Interviewer: A tyrosine stands out at this site, sitting on a target helix beside the start of the binder's first helix. The target is a PadR family transcriptional regulator from Micromonospora, possibly just one domain, and the binder is an 89-residue minibinder.

Target sequence: MDLSEQTFLILSALADQPRHGYAVVREVDQMTDGRIRLRAGTLYGALDRLVAQGLIAPDHDEVEKGRLRRFYKLTDAGADAIRAESQRMAGAVRLAEERLSKRAARNTPRLGTTG

Starting binder sequence: SKMSLSELEFFLEMMLAVADDIEKTGDKEHVRNFLEDVKEVSKEKVKDNPEFAEVVREFLKNLQEEYPELAEELKEEIEEIKEILEEAQ

The predicted pose of the binder on its target:
Amino acid sequence: MDLSEQTFLILSALADQPRHGYAVVREVDQMTDGRIRLRAGTLYGALDRLVAQGLIAPDHDEVEKGRLRRFYKLTDAGADAIRAESQRMAGAVRLAEERLSKRAARNTPRLGTTG
Amino acid sequence: SKMSLSELEFFLEMMLAVADDIEKTGDKEHVRNFLEDVKEVSKEKVKDNPEFAEVVREFLKNLQEEYPELAEELKEEIEEIKEILEEAQ
């Protein structure tokens, strides 16, 4: 299963500890140095769908200063999904690097004579 | 479109978390980004969801009262949201 970049990042943000929704936004921003910013308007639906898919789950709720904070955790299925996607990405990177190396070798002037 | 209670509660949680984050970090760029998100959601949702509009008004009021220097730096963003809320009401 191929994961979208946003999904991969959300799951990765939950890989080391449970987090509530805003903490996921902060973590993805930090992980990507601002390149990817999860939009609050679509985040609820994204988390709800990932729960329905079994890739994340509710972990616990906290009440702090009279307010509810819902924490999510990565499931084993979610961990397997990001491991599989990470392997796919690594393979694609290796392939691209190999082909670029062959391109550079073809463009390098050959030395000497053939005989 | 109508927001479910769970969705409204999710946004309330996010707004309260942003307030807490201001206390801990002072990171104004994250608050600016969140205000842009609130603006987008408000354009889409406030006409059908008066409860969400009230949550946004309270958030902006608290931001201005508790963090006046930050609110002044972000006053254009805050005013844009207030205009959207007023046009819906």
């Amino acid at each position: 299963m191929d994961l979208s970049e946003q999904t991969f990042l959300i799951l990765s943000a939950l890989a080391d500890q449970p987090r509530h929704g805003y903490a996921v936004v902060r973590e993805v921003d930090q992980m990507t140095d601002g390149r990817i910013r999860l939009r609050a308007g679509t985040l609820y639906g994204a988390l709800d769908r990932l729960v329905a898919q079994g890739l994340i789950a509710p972990d616990h709720d906290e009440v702090e200063k009279g307010r509810l904070r819902r924490f999510y955790k990565l499931t084993d299925a979610g961990a397997d999904a990001i491991r599989a996607e990470s392997q796919r990405m690594a393979g694609a990177v290796r392939l691209a690097e190999e082909r670029l190396s062959k391109r550079a070798a073809r463009n390098t002037p050959r030395l000497g004579t053939t005989g | 479109s109508k927001m479910s209670l769970s969705e409204l509660e999710f946004f309330l949680e996010m707004m309260l978390a942003v307030a807490d984050d201001i206390e801990k970090t002072g990171d104004k760029e994250h608050v600016r980004n969140f205000l842009e998100d609130v603006k987008e959601v408000s354009k889409e949702k406030v006409k059908d969801n008066p409860e969400f509009a009230e949550v946004v008004r309270e958030f902006l009021k608290n931001l201005q009262e508790e963090y006046p220097e930050l609110a002044e730096e972000l006053k254009e963003e805050i005013e844009e949201i207030k205009e959207i809320l007023e046009e819906a009401q």

How are variants judged?

Designer: Structures and outcomes alike are computed, with nothing measured in a laboratory. Each variant is compared with the baseline, the best design so far, and its edits carry forward only if it improves on that.

Interviewer: Take p.Phe10Val with p.Glu40Trp. The binder's Phe10, in its first helix, lies against target Gly21, Leu43, Tyr44 and Leu47, while Glu40, in its second, forms a salt bridge with target Arg39.

Designer: The pair is expected to reduce affinity greatly, and no reliable bound arrangement emerges. Valine may leave a hydrophobic patch underfilled, and tryptophan removes a charge pair, but their effects cannot be separated.

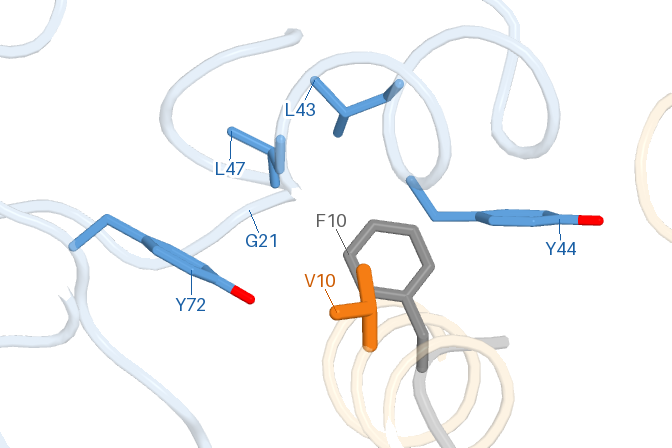
The p.Phe10Val edit is shown with the old side chain gray, the new one orange, and target residues including Leu43, Tyr44 and Leu47 blue. Dashes in these pictures mark polar contacts in a single prediction; the description keeps to bonds found in a majority of the models.

Interviewer: What about p.Phe10Tyr, adding a hydroxyl to the ring on that patch?

Designer: Predicted binding is weaker. Tyr10 hydrogen-bonds to the target's Ala40 backbone and still meets Tyr44, but leaves Gly21, Leu43 and Leu47. The hydroxyl's need for a polar partner probably draws the ring out of position.

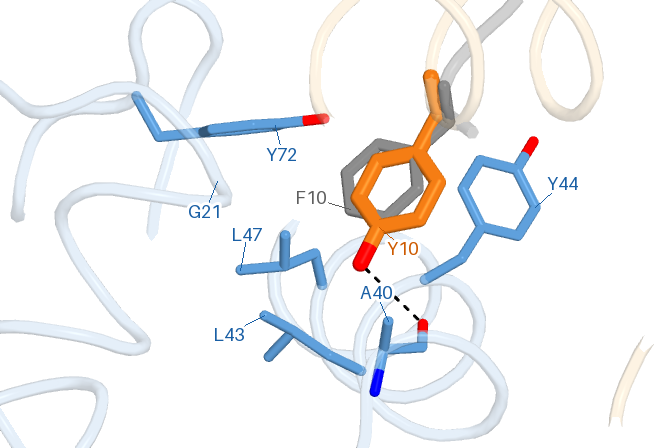
Here p.Phe10Tyr appears with target Ala40, Leu43, Tyr44 and Leu47.

Interviewer: And p.Phe10Ile, offering the same patch a branched hydrocarbon?

Designer: The modelled interface deteriorates sharply. Ile10 touches target Tyr44, Leu47 and Asp48, but not Gly21 or Leu43. That suggests shape and reach matter as well as hydrophobicity.

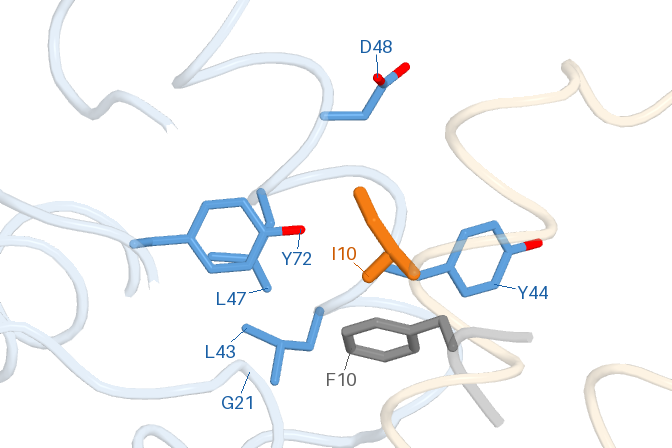
Target Leu43, Tyr44, Leu47 and Asp48 are drawn with p.Phe10Ile.

Interviewer: Consider p.Asp21Trp with p.Val41Met. Binder Asp21 hydrogen-bonds to target Tyr22 and pairs with Arg26, while binder Val41 only grazes target Gly41.

Designer: This variant is expected to be a much weaker binder, with no dependable placement on the target. Trading a small acid for a bulky ring could be responsible, though the methionine may contribute.

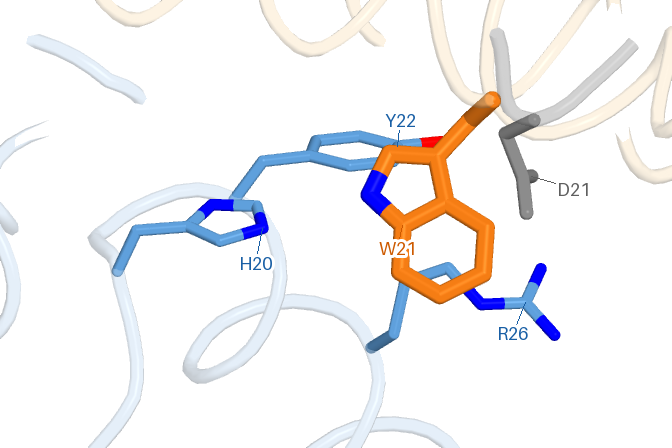
This view shows p.Asp21Trp with target His20, Tyr22 and Arg26.

Interviewer: The binder's Phe11 rests on target Ala40. What does p.Phe11Gly do?

Designer: It is predicted to diminish binding severely, leaving the complex too uncertain to read contacts from. Glycine removes the side chain and makes the backbone more flexible, so both the contact and the first helix may suffer.

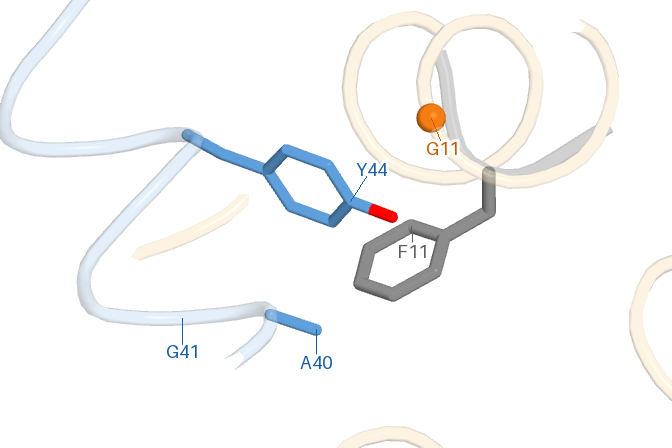
Target Ala40, Gly41 and Tyr44 accompany p.Phe11Gly.

Interviewer: Further along that helix, Leu16 leans on target Arg67. How does p.Leu16Asn fare?

Designer: The modelled interface improves, and this becomes the baseline. Asn16 keeps the Arg67 contact. Binder Glu13 and Glu23 gain salt bridges to target Lys or Arg side chains, Arg70 and Lys65 respectively, although binder Asp21 loses its hydrogen bond to target Tyr22. A polar amide may suit this charged surface better than leucine.

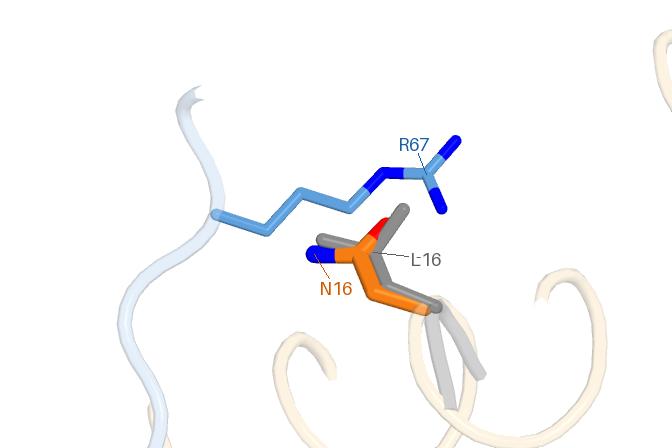
The p.Leu16Asn edit is drawn beside target Arg67.

Interviewer: What happens with p.Phe11Trp and p.Asp21Tyr together? Binder Phe11 touches target Ala40, and binder Asp21 meets target Tyr22 and Arg26.

Designer: Predicted binding is far weaker. Trp11 reaches target Ala40 and Gly41, while Tyr21 keeps its neighbours without the salt bridge. Binder Phe10 also loses target Gly21 and Leu47, so the added bulk may shift the helix.

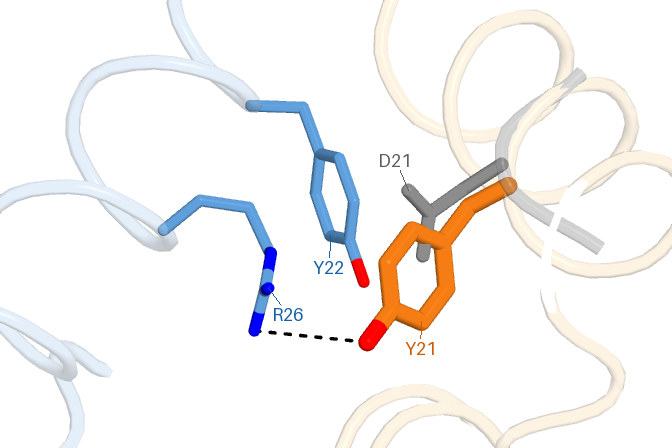
Shown here is p.Asp21Tyr with target Tyr22 and Arg26.

Interviewer: And p.Asp21Tyr alone, replacing that acidic partner of target Arg26?

Designer: It is expected to reduce affinity, though less than the pair. Tyr21 lies against target Tyr22 and Arg26, but neither it nor binder Asp27 now forms a salt bridge there. Lost charge pairing is the likely cost, and the comparison suggests Trp11 adds a penalty in the double variant.

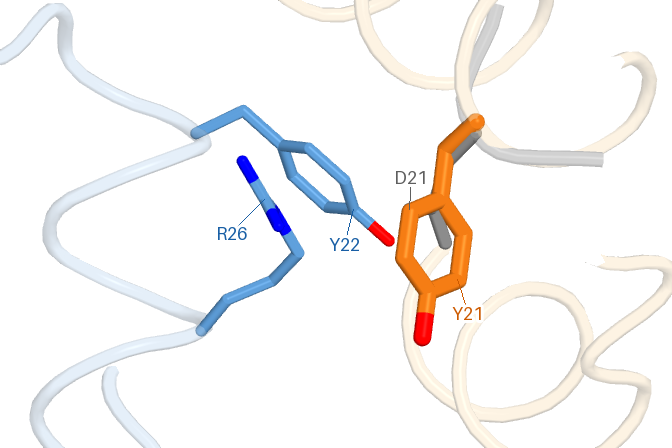
The single edit p.Asp21Tyr appears with target Tyr22 and Arg26.

Interviewer: How about p.Val18Leu with p.Val41Met? Binder Val18 sits against target Tyr22, and binder Val41 skims target Gly41.

Designer: The modelled interface deteriorates badly. Both new residues keep those contacts, yet binder Phe11 and Asp37 no longer nestle against target Ala40. Larger side chains may disturb how the binder's helices fit together, but neither edit can be singled out.

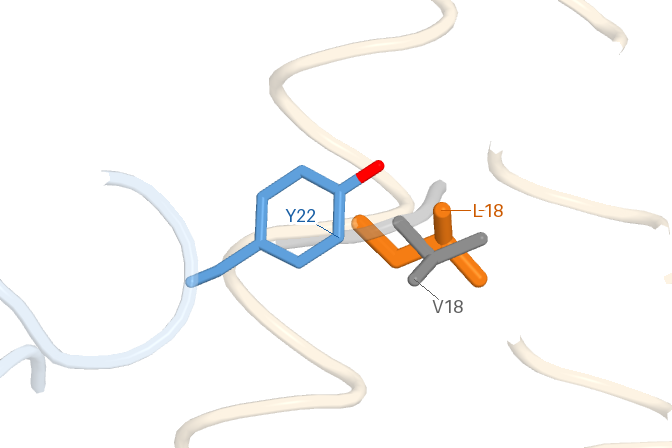
Target Tyr22 is pictured with p.Val18Leu.

Interviewer: Binder Ala19 has no consistent target contact. What comes of p.Ala19Leu?

Designer: Predicted binding is essentially unchanged, so alanine stays. Leu19 reaches target Arg67, which also gains a salt bridge from Glu66 in the binder's third helix. These additions may be too peripheral to matter.

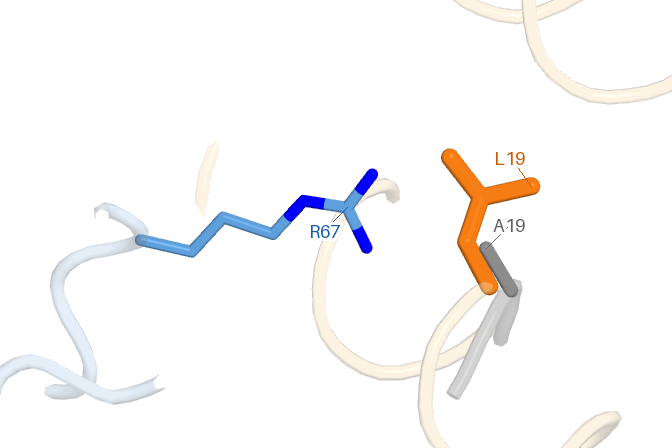
This close-up shows p.Ala19Leu and target Arg67.

Interviewer: Binder Glu9 just brushes target Arg70. What about p.Glu9Ala?

Designer: That is predicted to diminish binding. Ala9 makes no lasting contact, and the bridges from binder Glu13 to target Arg70 and binder Glu23 to target Lys65 disappear, though binder Asp21 regains its hydrogen bond. Glu9 may help attract this basic region, since charges act beyond touching distance.

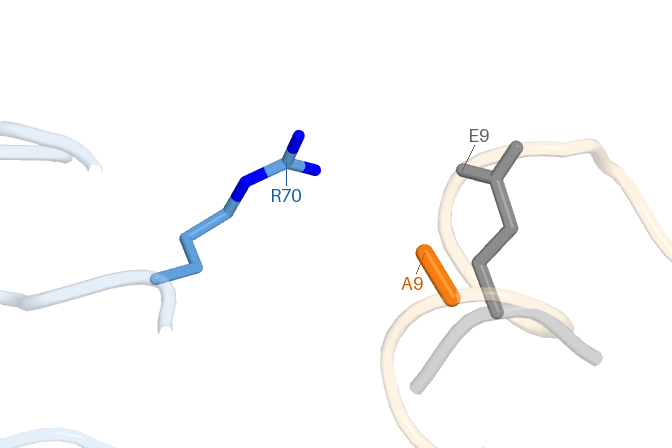
The p.Glu9Ala edit appears with target Arg70.

Interviewer: And p.Phe10Ala, trimming the ring that meets target Gly21, Leu43, Tyr44 and Leu47?

Designer: The variant is expected to be a far weaker binder, and its position on the target is unresolved. A methyl group presumably cannot fill the space the ring occupies.

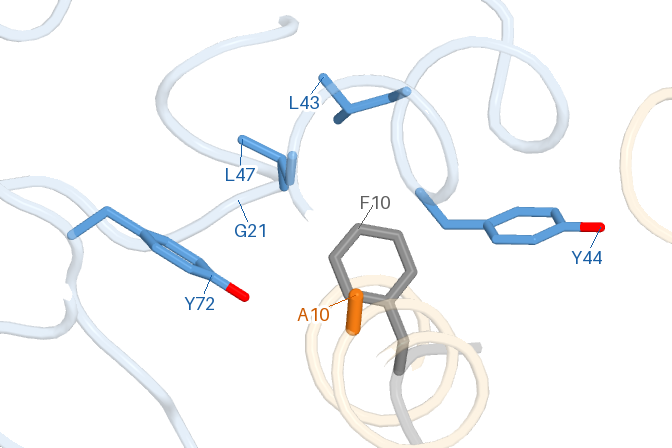
Target Gly21, Leu43, Tyr44 and Leu47 are shown with p.Phe10Ala.

Interviewer: Binder Glu13 touches target Leu68 and pairs with Arg70. What does p.Glu13Arg give?

Designer: Much weaker predicted binding. Arg13 finds a salt bridge with target Asp61 but puts its positive charge beside target Arg70. Replacing attraction with repulsion there probably outweighs the new pairing.

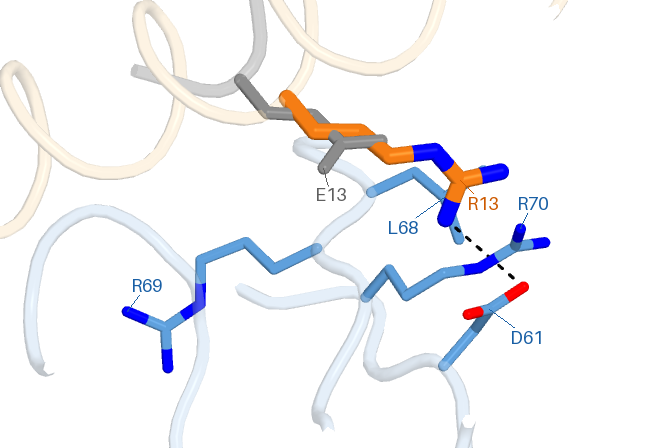
Here p.Glu13Arg is drawn with target Asp61, Leu68 and Arg70.

Interviewer: Take p.Glu7Gln with p.Phe10Asn. Binder Glu7 lies against target Tyr44, next to the hydrophobic contacts of binder Phe10.

Designer: Together they are expected to reduce affinity substantially. Gln7 touches target Tyr44 and Asp48, and Asn10 hydrogen-bonds to target Tyr72 and the Tyr44 backbone. Those bonds seem a poor exchange for covering the target's leucines, although the glutamine's share is unknown.

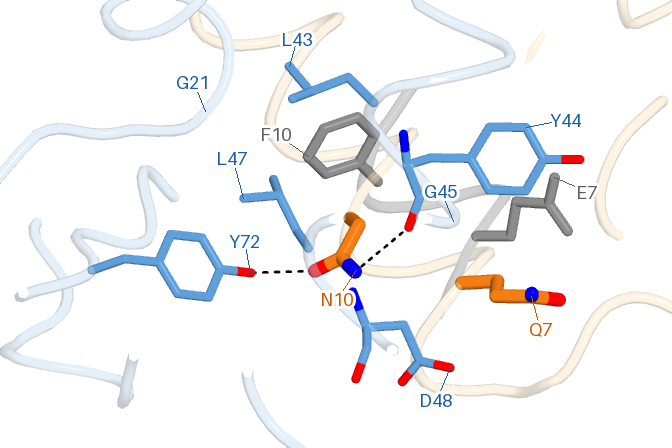
Both p.Phe10Asn and p.Glu7Gln appear with target Tyr44, Asp48 and Tyr72.

Interviewer: Binder Lys24 forms a salt bridge with target Glu64. How does p.Lys24Arg compare?

Designer: Expected affinity stays about level, and lysine remains. Arg24 gives up that bridge and sits near the like-charged target Arg26. The contacts do not explain why this is tolerated.

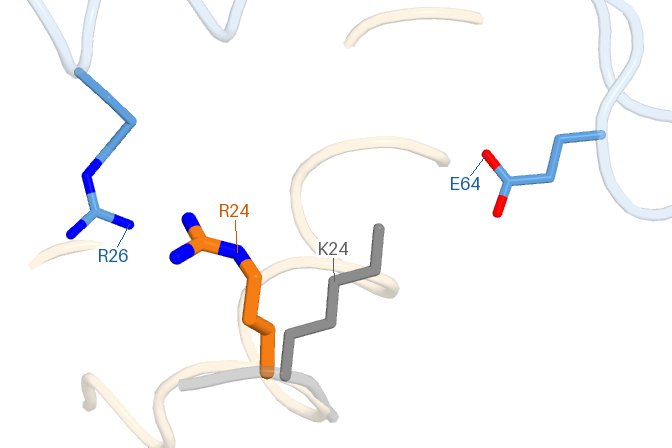
Target Arg26 and Glu64 are drawn with p.Lys24Arg.

Interviewer: In the binder's second helix, His30 hydrogen-bonds to target Arg26 and touches Asp29. What about p.His30Asp?

Designer: The modelled interface deteriorates. Asp30 hydrogen-bonds to target Tyr22 instead, binder Asp21 loses contact with that tyrosine, and binder Asp27 loses its bridge to target Arg26. Another acid may upset an already acid-rich network.

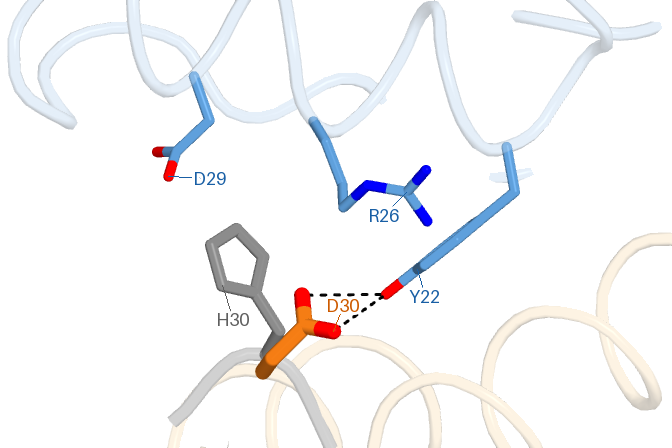
This view shows p.His30Asp with target Tyr22, Arg26 and Asp29.

Interviewer: Consider p.Asp20Thr with p.Asp21Glu. Binder Asp20 pairs with target Arg69 but lies near target Glu64, while binder Asp21 meets target Tyr22 and Arg26.

Designer: Predicted binding holds steady, so neither edit is kept. Glu21 preserves the aspartate's contacts, salt bridge included, and Thr20 has no regular partner. Losing an attraction and a repulsion together may roughly cancel.

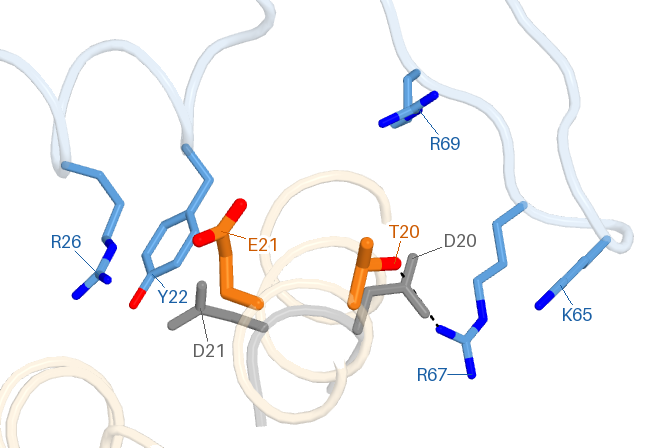
The edits p.Asp20Thr and p.Asp21Glu appear with target Tyr22, Arg26 and Arg69.

Interviewer: And p.Glu13Asp with p.Asp20Leu? Binder Glu13 meets target Leu68 and Arg70, and binder Asp20 has those mixed neighbours, target Glu64 and Arg69.

Designer: This pair is predicted to boost binding and joins Asn16 in the baseline. Asp13 keeps the bridge to target Arg70 and touches Arg69. Leu20 lies across target Glu64, Lys65, Arg67 and Arg69, and binder Asn16 gains a hydrogen bond to the target's Leu68 backbone. Leucine plausibly fits the hydrocarbon stems of those charged side chains while removing a repulsion, but the credit belongs to the pair.

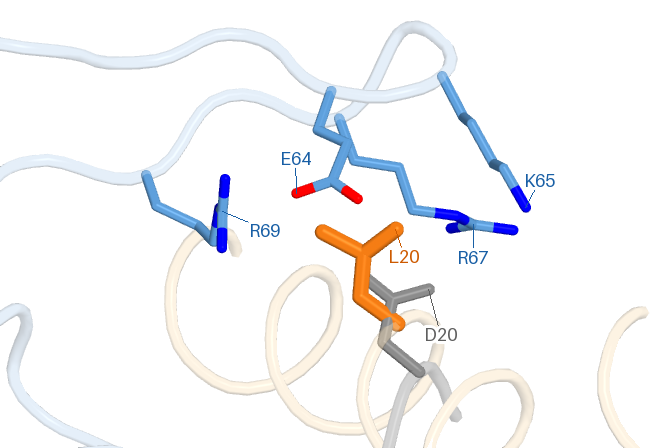
Target Glu64, Lys65, Arg67 and Arg69 are pictured with p.Asp20Leu.

Interviewer: Binder Phe10 now rests on target Leu43, Tyr44 and Leu47. What does p.Phe10Met do?

Designer: It is expected to reduce affinity sharply. Met10 contacts target Leu47, Asp48 and Tyr72, leaving Leu43 and Tyr44, and binder Phe11 loses target Ala40. A flexible chain apparently cannot replace the flat ring.

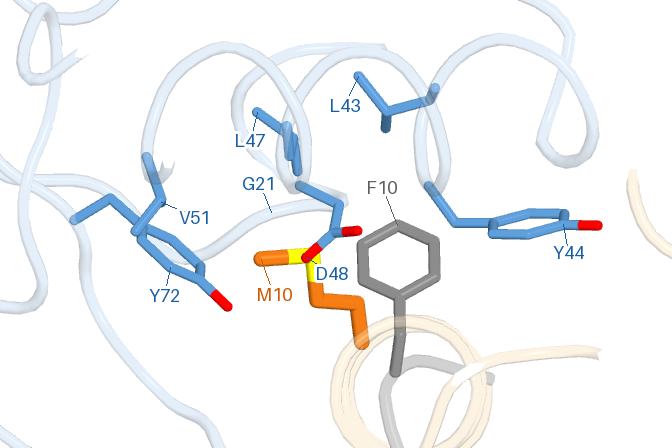
Here p.Phe10Met is shown with target Leu43, Tyr44, Leu47, Asp48 and Tyr72.

Interviewer: Which design comes out best overall?

Designer: The one carrying p.Glu13Asp, p.Leu16Asn and p.Asp20Leu. It is expected to be a much stronger binder than the starting design, and its interface is modelled with confidence.

Final sequence: SKMSLSELEFFLDMMNAVALDIEKTGDKEHVRNFLEDVKEVSKEKVKDNPEFAEVVREFLKNLQEEYPELAEELKEEIEEIKEILEEAQ

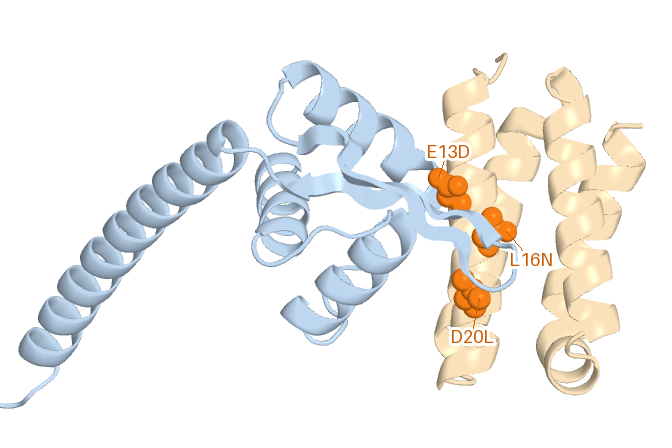
The whole final complex shows the target in pale blue and the binder in pale orange, with side chains changed from the start as orange spheres.

Interviewer: So what does this target want from a binder?

Designer: The predictions favor phenylalanine at binder position 10, against target Leu43, Tyr44 and Leu47. Every variant replacing it fares worse, even with tyrosine. They also favor keeping Phe11 over target Ala40.

Along the target's basic strands, they favor acids at binder positions 9 and 13 facing target Arg70, asparagine at 16 beside target Arg67, and, in combination with Asp13, leucine at 20. Around target Tyr22 and Arg26, they favor an acid at binder position 21 and histidine over aspartate at 30.

They argue against a positive charge at binder position 13, an aromatic ring at 21, glycine or probably tryptophan at 11, and enlarging 18 and 41 together. A new hydrogen bond or salt bridge is not enough to strengthen predicted binding when it costs the hydrophobic anchor or a well-placed charge pair.